# A nanobody against a Eubacteriales signal recognition particle protein

The starting design was a nanobody that laid its CDR3 loop across the helices of a signal recognition particle protein from Eubacteriales, or possibly one domain of it.

Target sequence: MFERLGGNIQKKKLEKALEMLRNESPQELRRKLGQMDTQEILQKIDEFDPRKLNQMGISLDEIKSKVTERDFEKLVQVLGPDGAIIAQRLKSLLK

Starting nanobody: QVQLVESGGGLVQAGDSLRLACAASGIVFDNYDMGWFRQAPGKEREYIARIETDGDTAYYADSVKGRYTISRDNAKNTAYLQMNSLKPEDTANYYCAAELVNLLAVILGGTYYWGQGTQVTVSS

Structure prediction before any mutation:
Amino acid sequence: MFERLGGNIQKKKLEKALEMLRNESPQELRRKLGQMDTQEILQKIDEFDPRKLNQMGISLDEIKSKVTERDFEKLVQVLGPDGAIIAQRLKSLLK
Amino acid sequence: QVQLVESGGGLVQAGDSLRLACAASGIVFDNYDMGWFRQAPGKEREYIARIETDGDTAYYADSVKGRYTISRDNAKNTAYLQMNSLKPEDTANYYCAAELVNLLAVILGGTYYWGQGTQVTVSS
């Protein structure tokens, strides 16, 4: 079990993750994101609990305030057919 | 297939230095924070060092601050732990870990990989 070192690391991870998504080419993002198993992702979406985020030091509201529609469009572009399904499910989660 | 392989452990005397390496394969290394843990016999696993994806920021447990330095070489898919001024209390099995950092992982919960560990024994 990972215990955290340092302060508000989840906020830094969100900022870095968005920076990567926004600034890198679709080709580079496919290389970096293509390691993720679609079935595992969909299962985690089904099991999503906002209280788990709060325990990690970040709120759903903070994520909603920083993630844009264009970010979801880029996920669809990068992940292909699975990306469209994943992005739709994530948008529903974050509403 | 994800693998994290630690190396560089061994038997040393108090006051010596060692450098551990963690070679990663099967991951896009630039997407992972890298960390080191240790577990001494009969004790709980201790998180001792972490380094962010770009190598610019590192964090340390108080027990190792000033003596240990974590680093990474993203071109070689390798993280390092430099251990100086070793004490018998540092005797432990040392584990490398990788934590995925991307938008999905931040929202949905982390993905982690662990190495097999490398033994460090410090004699007095």
């Amino acid at each position: 079990m990972f215990e955290r070192l340092g302060g508000n690391i989840q906020k830094k991870k969100l900022e870095k993750a968005l920076e990567m998504l926004r600034n890198e080419s679709p080709q580079e993002l496919r290389r970096k994101l293509g390691q993720m198993d679609t079935q595992e992702i969909l299962q985690k979406i089904d099991e999503f609990d906002p209280r788990k985020l709060n325990q990690m030091g970040i709120s759903l509201d903070e994520i909603k305030s920083k993630v844009t529609e264009r970010d979801f469009e880029k996920l669809v572009q990068v992940l292909g057919p699975d990306g469209a399904i994943i992005a739709q499910r994530l948008k529903s989660l974050l509403k | 297939q994800v693998q994290l392989v630690e190396s560089g452990g061994g038997l040393v005397q108090a006051g010596d230095s060692l450098r551990l390496a963690c070679a990663a394969s099967g991951i896009v290394f630039d997407n992972y924070d890298m960390g080191w843990f240790r577990q001494a016999p009969g004790k709980e696993r201790e998180y001792i060092a972490r380094i962010e994806t770009d190598g610019d920021t590192a964090y340390y447990a108080d027990s190792v601050k000033g003596r240990y330095t974590i680093s990474r070489d993203n071109a070689k898919n390798t993280a390092y732990l430099q251990m100086n001024s070793l004490k018998p209390e540092d005797t432990a099995n040392y584990y490398c870990a990788a934590e995925l950092v991307n938008l999905l992982a931040v929202i949905l919960g982390g993905t982690y990989y662990w190495g097999q560990g490398t033994q460090v024994t410090v004699s007095s």

Numbering is sequential along each chain and follows no antibody scheme. CDR3 residues L103, L104, V106, I107 and L108 met a largely hydrophobic surface. Nearby, the nanobody's E52 and E99 formed salt bridges with a cluster of target lysines, K12, K13 and K16, while framework and CDR3 residues gathered around the target's F2.

All structures and changes in binding were computed, and none was measured. Each candidate was made from the best design so far, the incumbent, and compared with it.

## The CDR loops and the target's helices

The first candidate carried V28->I + G109->D. V28 in CDR1 had rested against the target's Q35, and G109 in CDR3 had grazed its K44. Following these swaps, predicted binding was greatly reduced. The nanobody could no longer be placed reliably on the target. Losing the glycine may have restricted the loop's backbone, but the two swaps could not be separated.

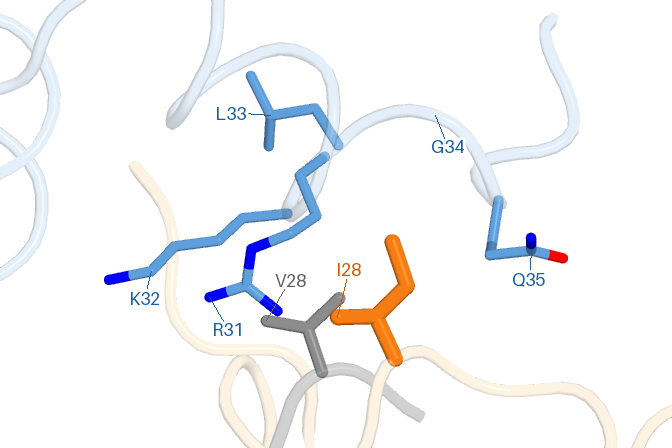
V28->I near target R31, K32 and Q35, with the old side chain gray, the new one orange and target residues blue. Only one of the repeated predictions is pictured each time, with dashes for its possible hydrogen bonds; the text follows the consensus of the predictions, so the two can differ.

Next came R50->W + L108->Y. R50 in CDR2 had touched the target's I9, close to the like charge of its K13, and L108 had sat against target K44, I45 and L90. When the pair was introduced, modelled binding was severely weakened. No trustworthy arrangement of the complex emerged. Either aromatic ring might have been too bulky for its site.

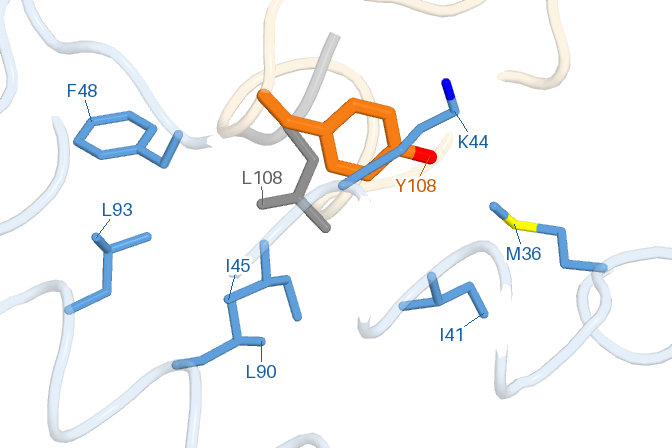
L108->Y among target I41, K44, I45 and L90.

In D33->E + L104->P, the original aspartate had only brushed target K13, while the leucine had lain against target M36 and L90. Relative to the incumbent, the swaps did not appreciably alter the predicted association, and they were not kept. The longer E33 reached a salt bridge with target K16, and P104 retained the leucine's partners and added target L75. Other CDR3 residues gained contacts, but Y47, R50 and Y59 lost theirs with the target's L5 or I9, so gains and losses may have cancelled.

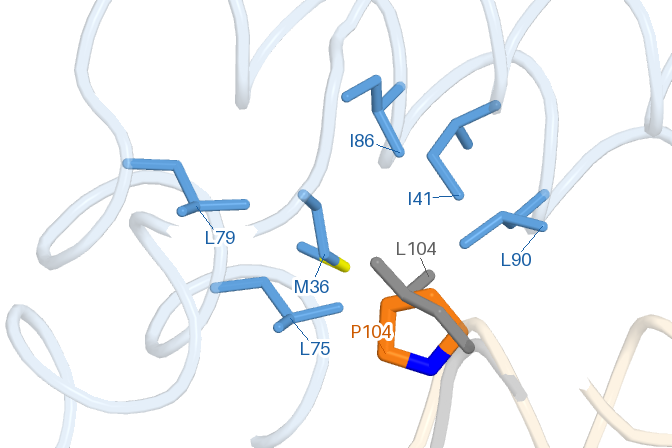
L104->P beside target M36, L75 and L90.

V28->G + I107->L removed the side chain that met target Q35 and reshaped the one that met target I63 and L94. This variant's engagement was predicted to fade sharply. There was no dependable model to inspect. Glycine could have loosened CDR1, or leucine's different branching could have spoiled the fit at 107.

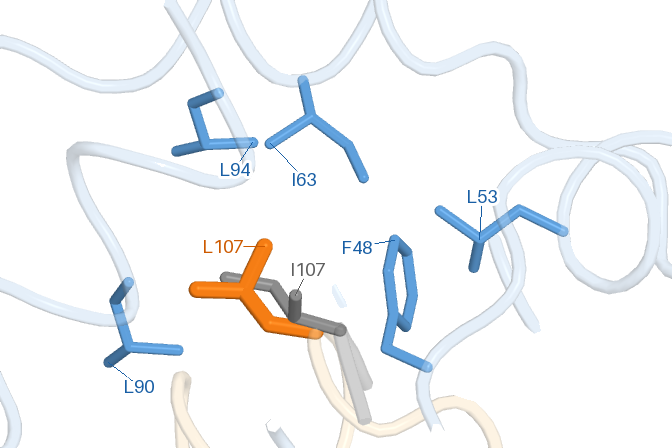
I107->L among target F48, I63, L90 and L94.

V106->Q was tried alone, replacing a valine that lay against the target's K13 and L14. Following the swap, computed binding fell steeply. The bound position became uncertain, but a plausible cause was that a longer side chain with a polar amide had entered a site suited to a compact hydrocarbon.

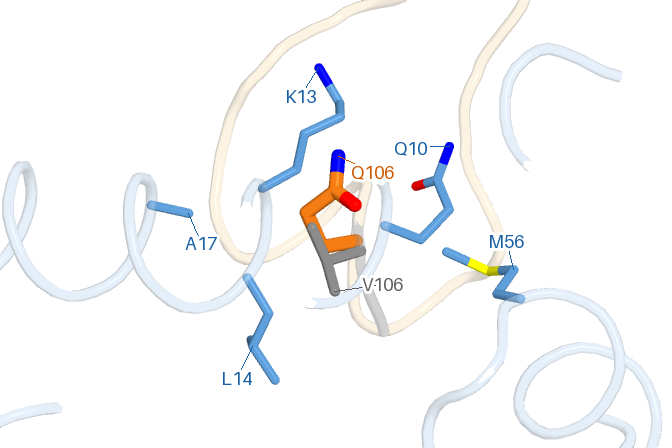
V106->Q near target Q10, K13, L14 and A17.

Another single swap, L108->M, changed the leucine touching target K44, I45 and L90. With methionine in the incumbent, predicted binding was much weaker, and no convincing complex was found. Since methionine is also hydrophobic, the site seemed to depend on leucine's branched, less flexible shape.

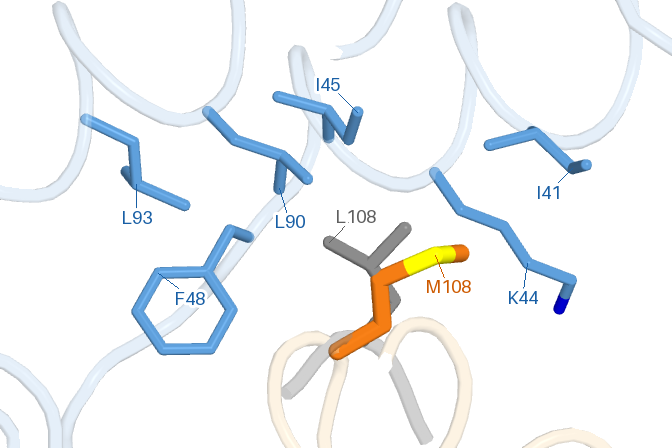
L108->M beside target K44, I45, F48 and L90.

## The base and tip of CDR3

E99->D + Y112->D altered both ends of CDR3. Both old residues had touched target F2, and E99 had also formed a salt bridge with target K13. Relative to the incumbent, still the starting design, the pair strengthened the predicted association and was carried forward.

D99 kept the salt bridge and the F2 contact and now also nestled against K13, while D112 only skimmed F2. Elsewhere, L100 lost contact with target M36, and D30 came near the like charge of target E28. The shorter acid may have fitted the lysine more snugly, though neither swap could be credited alone.

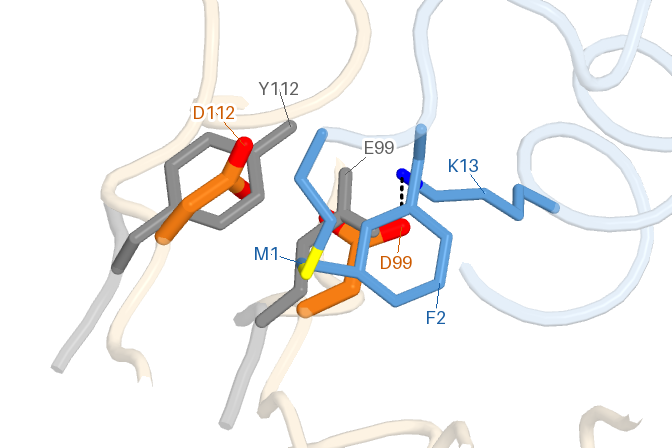
E99->D + Y112->D with target M1, F2 and K13.

At the loop's tip, L103->M replaced a leucine that now touched target L18 and V67. The variant's engagement was expected to drop a long way. The modelling gave it no settled position on the target. As at 108, a flexible, unbranched chain was apparently a poor substitute for leucine.

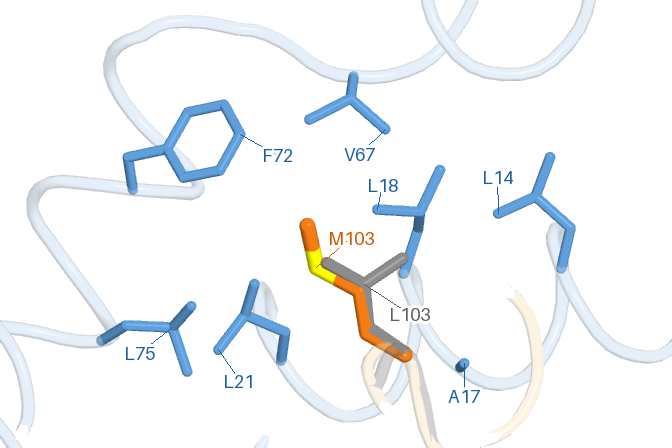
L103->M among target L14, L18, V67 and L75.

D99->F + L108->V changed the acid that contacted target F2 and K13, along with the leucine against target K44, I45 and L90. Following these swaps, predicted binding was drastically reduced. The complex was too uncertain to show new contacts. Phenylalanine cannot form a salt bridge and valine has less reach than leucine, so either could have been responsible.

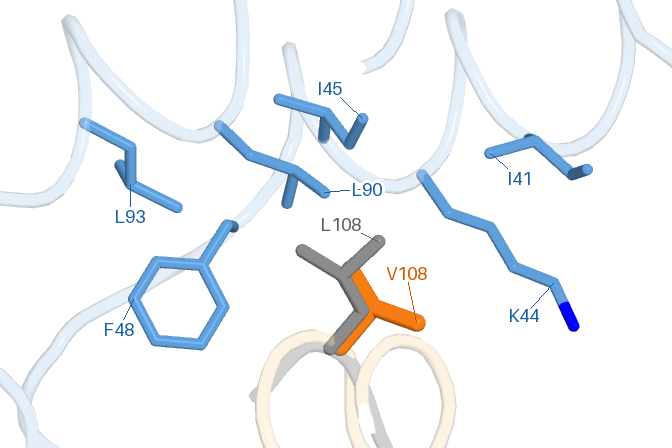
L108->V near target I41, K44, I45 and L90.

A97->W put a large ring at the base of CDR3, where alanine had touched target F2. When it was introduced, modelled binding improved, and this candidate became the incumbent. W97 made no persistent contact with the target, so the contacts did not explain the gain. It might have supported the loop from within the nanobody.

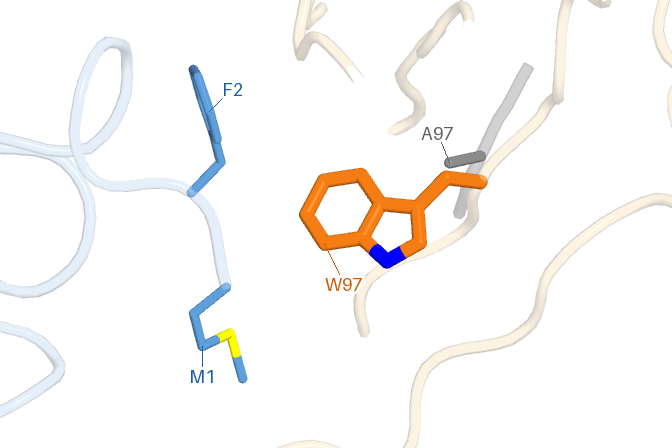
A97->W with target M1 and F2.

## The hydrophobic surface and its lysine border

L104->F + T111->F introduced two aromatic rings. L104 had contacted target M36, I41 and L90, and T111 had hydrogen-bonded to target E40. Compared with the incumbent, the pair strengthened the computed association, and both swaps were kept.

F104 held the leucine's contacts and extended to target L75, L79 and I86. F111 gave up the hydrogen bond and lay against target M36, E40, I41 and K44. Together the rings probably buried more nonpolar surface, including the hydrocarbon portions of the charged side chains.

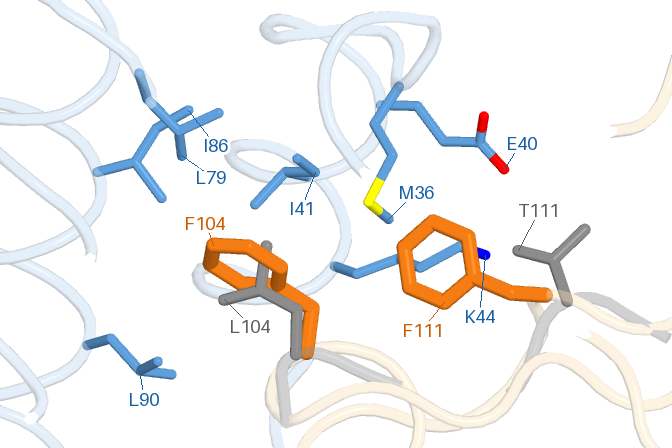
L104->F + T111->F among target M36, E40, I41, K44, L79, I86 and L90.

In L103->I + A105->S, the leucine had met target L18 and V67, while the alanine had no regular partner. This variant's engagement was predicted to remain steady, and the incumbent stayed. I103 shifted to target L75, and the hydroxyl of S105 hydrogen-bonded to target K13. The new bond seemed to add little in this setting.

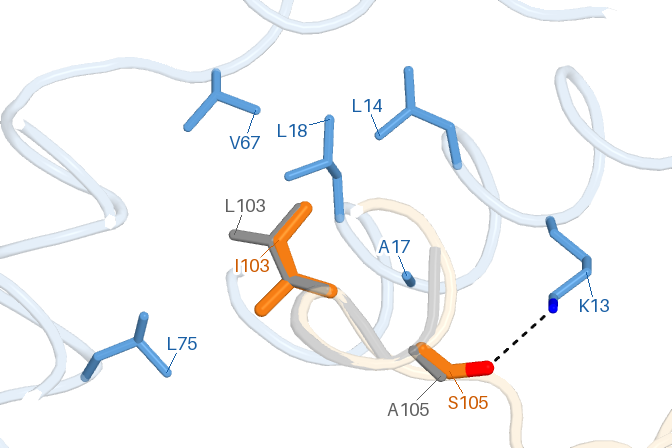
L103->I + A105->S near target K13, L18, V67 and L75.

W97->A + L100->P removed the tryptophan, which had no lasting target contact, and changed a leucine that was by now touching target M36 again. Following the swaps, predicted binding was essentially unaltered, and the candidate was set aside. A97 also lacked a steady partner, and P100 only grazed target K13. D33 and E52 gained salt bridges to target K16 and K12, respectively, and D30 moved clear of target E28. A benefit from proline may have offset the loss of tryptophan.

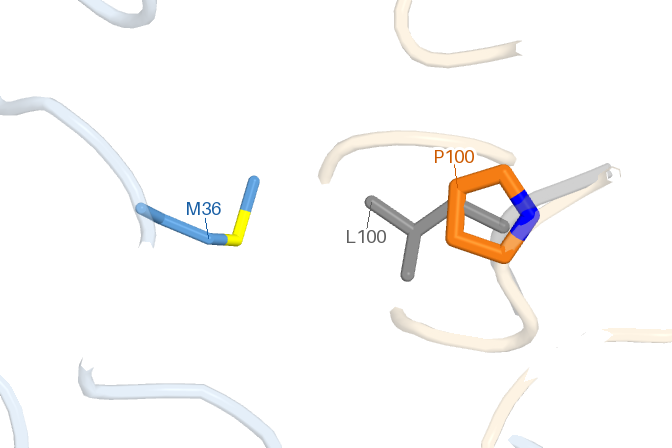
L100->P beside target M36.

F104->L + F111->S replaced both phenylalanines, which had shared target M36 and I41. F104 had also reached target L75, L79, I86 and L90, and F111 target E40 and K44. When the smaller residues were introduced, modelled binding was greatly weakened.

L104 retained only M36, I41 and L90, and S111 scarcely reached K44. The nanobody's I107 also lost target L90 and L94, although the backbone of G109 gained a hydrogen bond to K44. This suggested that broad hydrophobic coverage mattered here, without showing which ring mattered more.

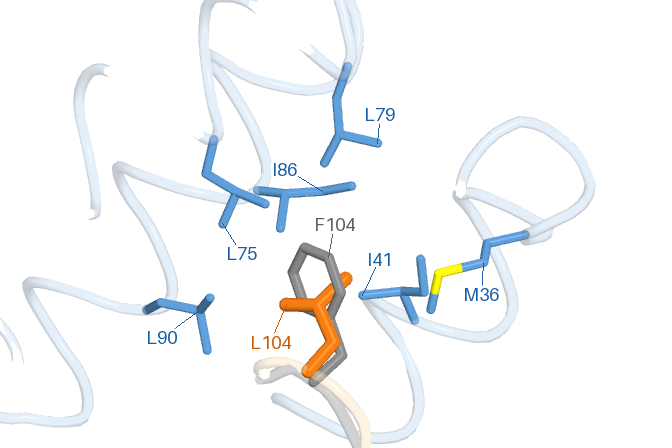
F104->L among target M36, I41, L75, L79, I86 and L90.

L103->I was then tried by itself, again replacing the leucine against target L18 and V67. Relative to the incumbent, it left the predicted association about the same and was not adopted. Isoleucine once more traded those partners for target L75. Given the methionine result, the site appeared to accept either branched isomer more readily than a straight chain.

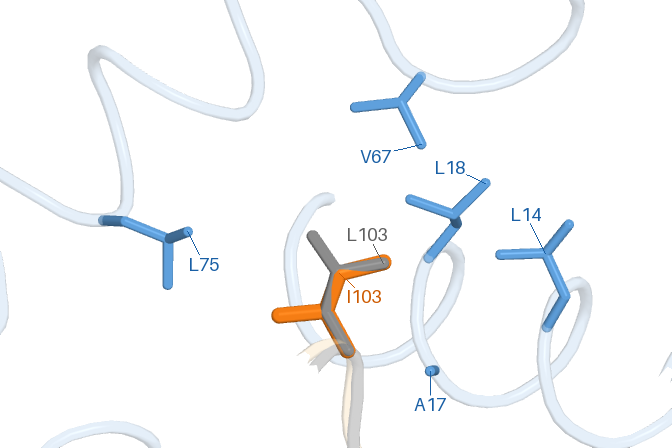
L103->I with target L14, A17, L18, V67 and L75.

R50->W + V101->F added bulk along the lysine-bearing helix. R50 had touched target I9 near the positive charge of K13, and V101 had rested on target K13 and K16. The variant's engagement was expected to fade markedly.

W50 contacted I9 and K13, and F101 added target A17 to the valine's partners. Further contacts formed along that helix, but D30 lost its salt bridge to target R31, and L103 lost target V67. The rings may have shifted the nanobody's seating, although the contacts did not clearly account for so large a loss.

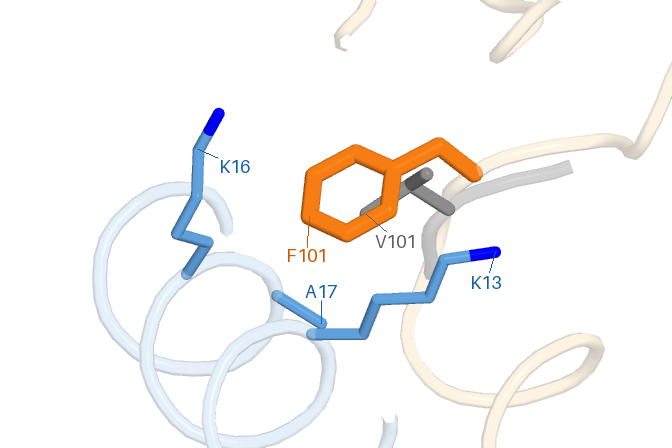
V101->F beside target K13, K16 and A17.

L100->P + A105->S combined two swaps seen earlier with other partners. L100 had leaned on target M36, and A105 had made no consistent contact. Following this pair, predicted binding was enhanced, and the candidate became the incumbent.

Both the backbone of P100 and the new serine hydrogen-bonded to target K13. E52 gained close contact and a salt bridge with target K12, and V28 met target R31. Proline may have held the loop in a shape that let both bonds converge on the lysine. Neither swap was tested alone, so that cooperation remained an inference.

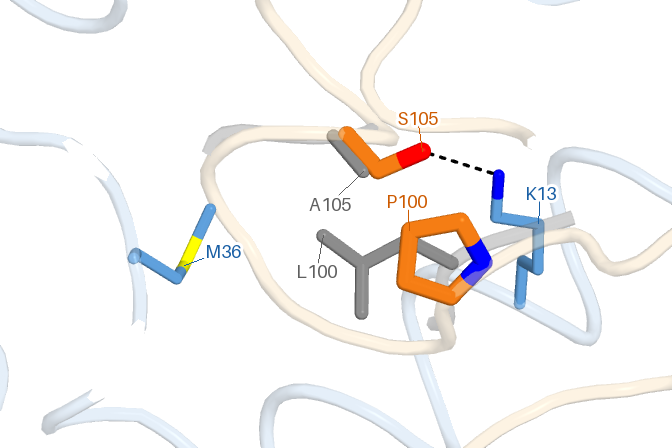
L100->P + A105->S with target K13 and M36.

## The whole interface

The best design overall carried A97->W + E99->D + L100->P + L104->F + A105->S + T111->F + Y112->D. It was predicted to bind far better than the starting nanobody, and its interface was modelled with confidence.

Final nanobody: QVQLVESGGGLVQAGDSLRLACAASGIVFDNYDMGWFRQAPGKEREYIARIETDGDTAYYADSVKGRYTISRDNAKNTAYLQMNSLKPEDTANYYCWADPVNLFSVILGGFDYWGQGTQVTVSS

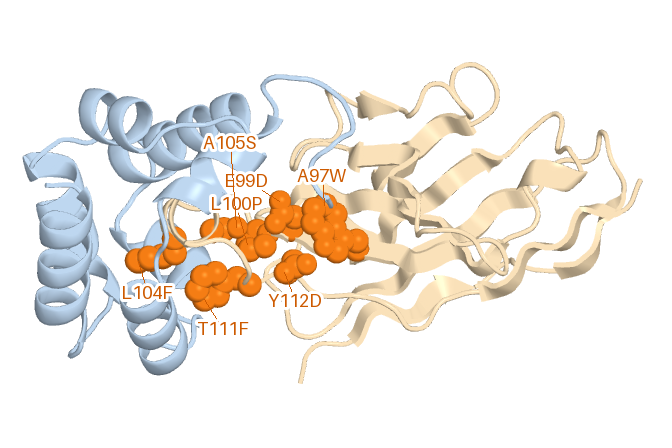
The final complex, with the target pale blue, the nanobody pale orange and side chains that differ from the start as orange spheres.

The predictions favored a CDR3 that covered the target's hydrophobic surface with side chains of particular shapes. Paired phenylalanines at 104 and 111 suited the region around target M36 and I41. The neighboring nanobody positions did best with branched aliphatic residues: leucine or isoleucine at 103, valine at 106, leucine at 108 and, on less direct evidence, isoleucine at 107.

At the lysine border, the predictions favored surrounding target K13 with an aspartate at 99, the backbone of a proline at 100 and a serine at 105, while the nanobody's D33 and E52 paired with the neighboring lysines. Framework aromatics F37, Y47 and W114 covered target F2. Tryptophan at 97 helped without a steady contact, and aspartate at 112 was never assessed alone.

The clearest things to avoid were methionine at 103 or 108 and glutamine at 106, each of which sharply lowered predicted binding by itself. Candidates with tryptophan at 50, phenylalanine at 99 or 101, tyrosine or valine at 108, or swaps at 28, 107 or 109 also fared badly, as did shrinking 104 and 111 together, but those swaps came in pairs and the blame could not be assigned to one.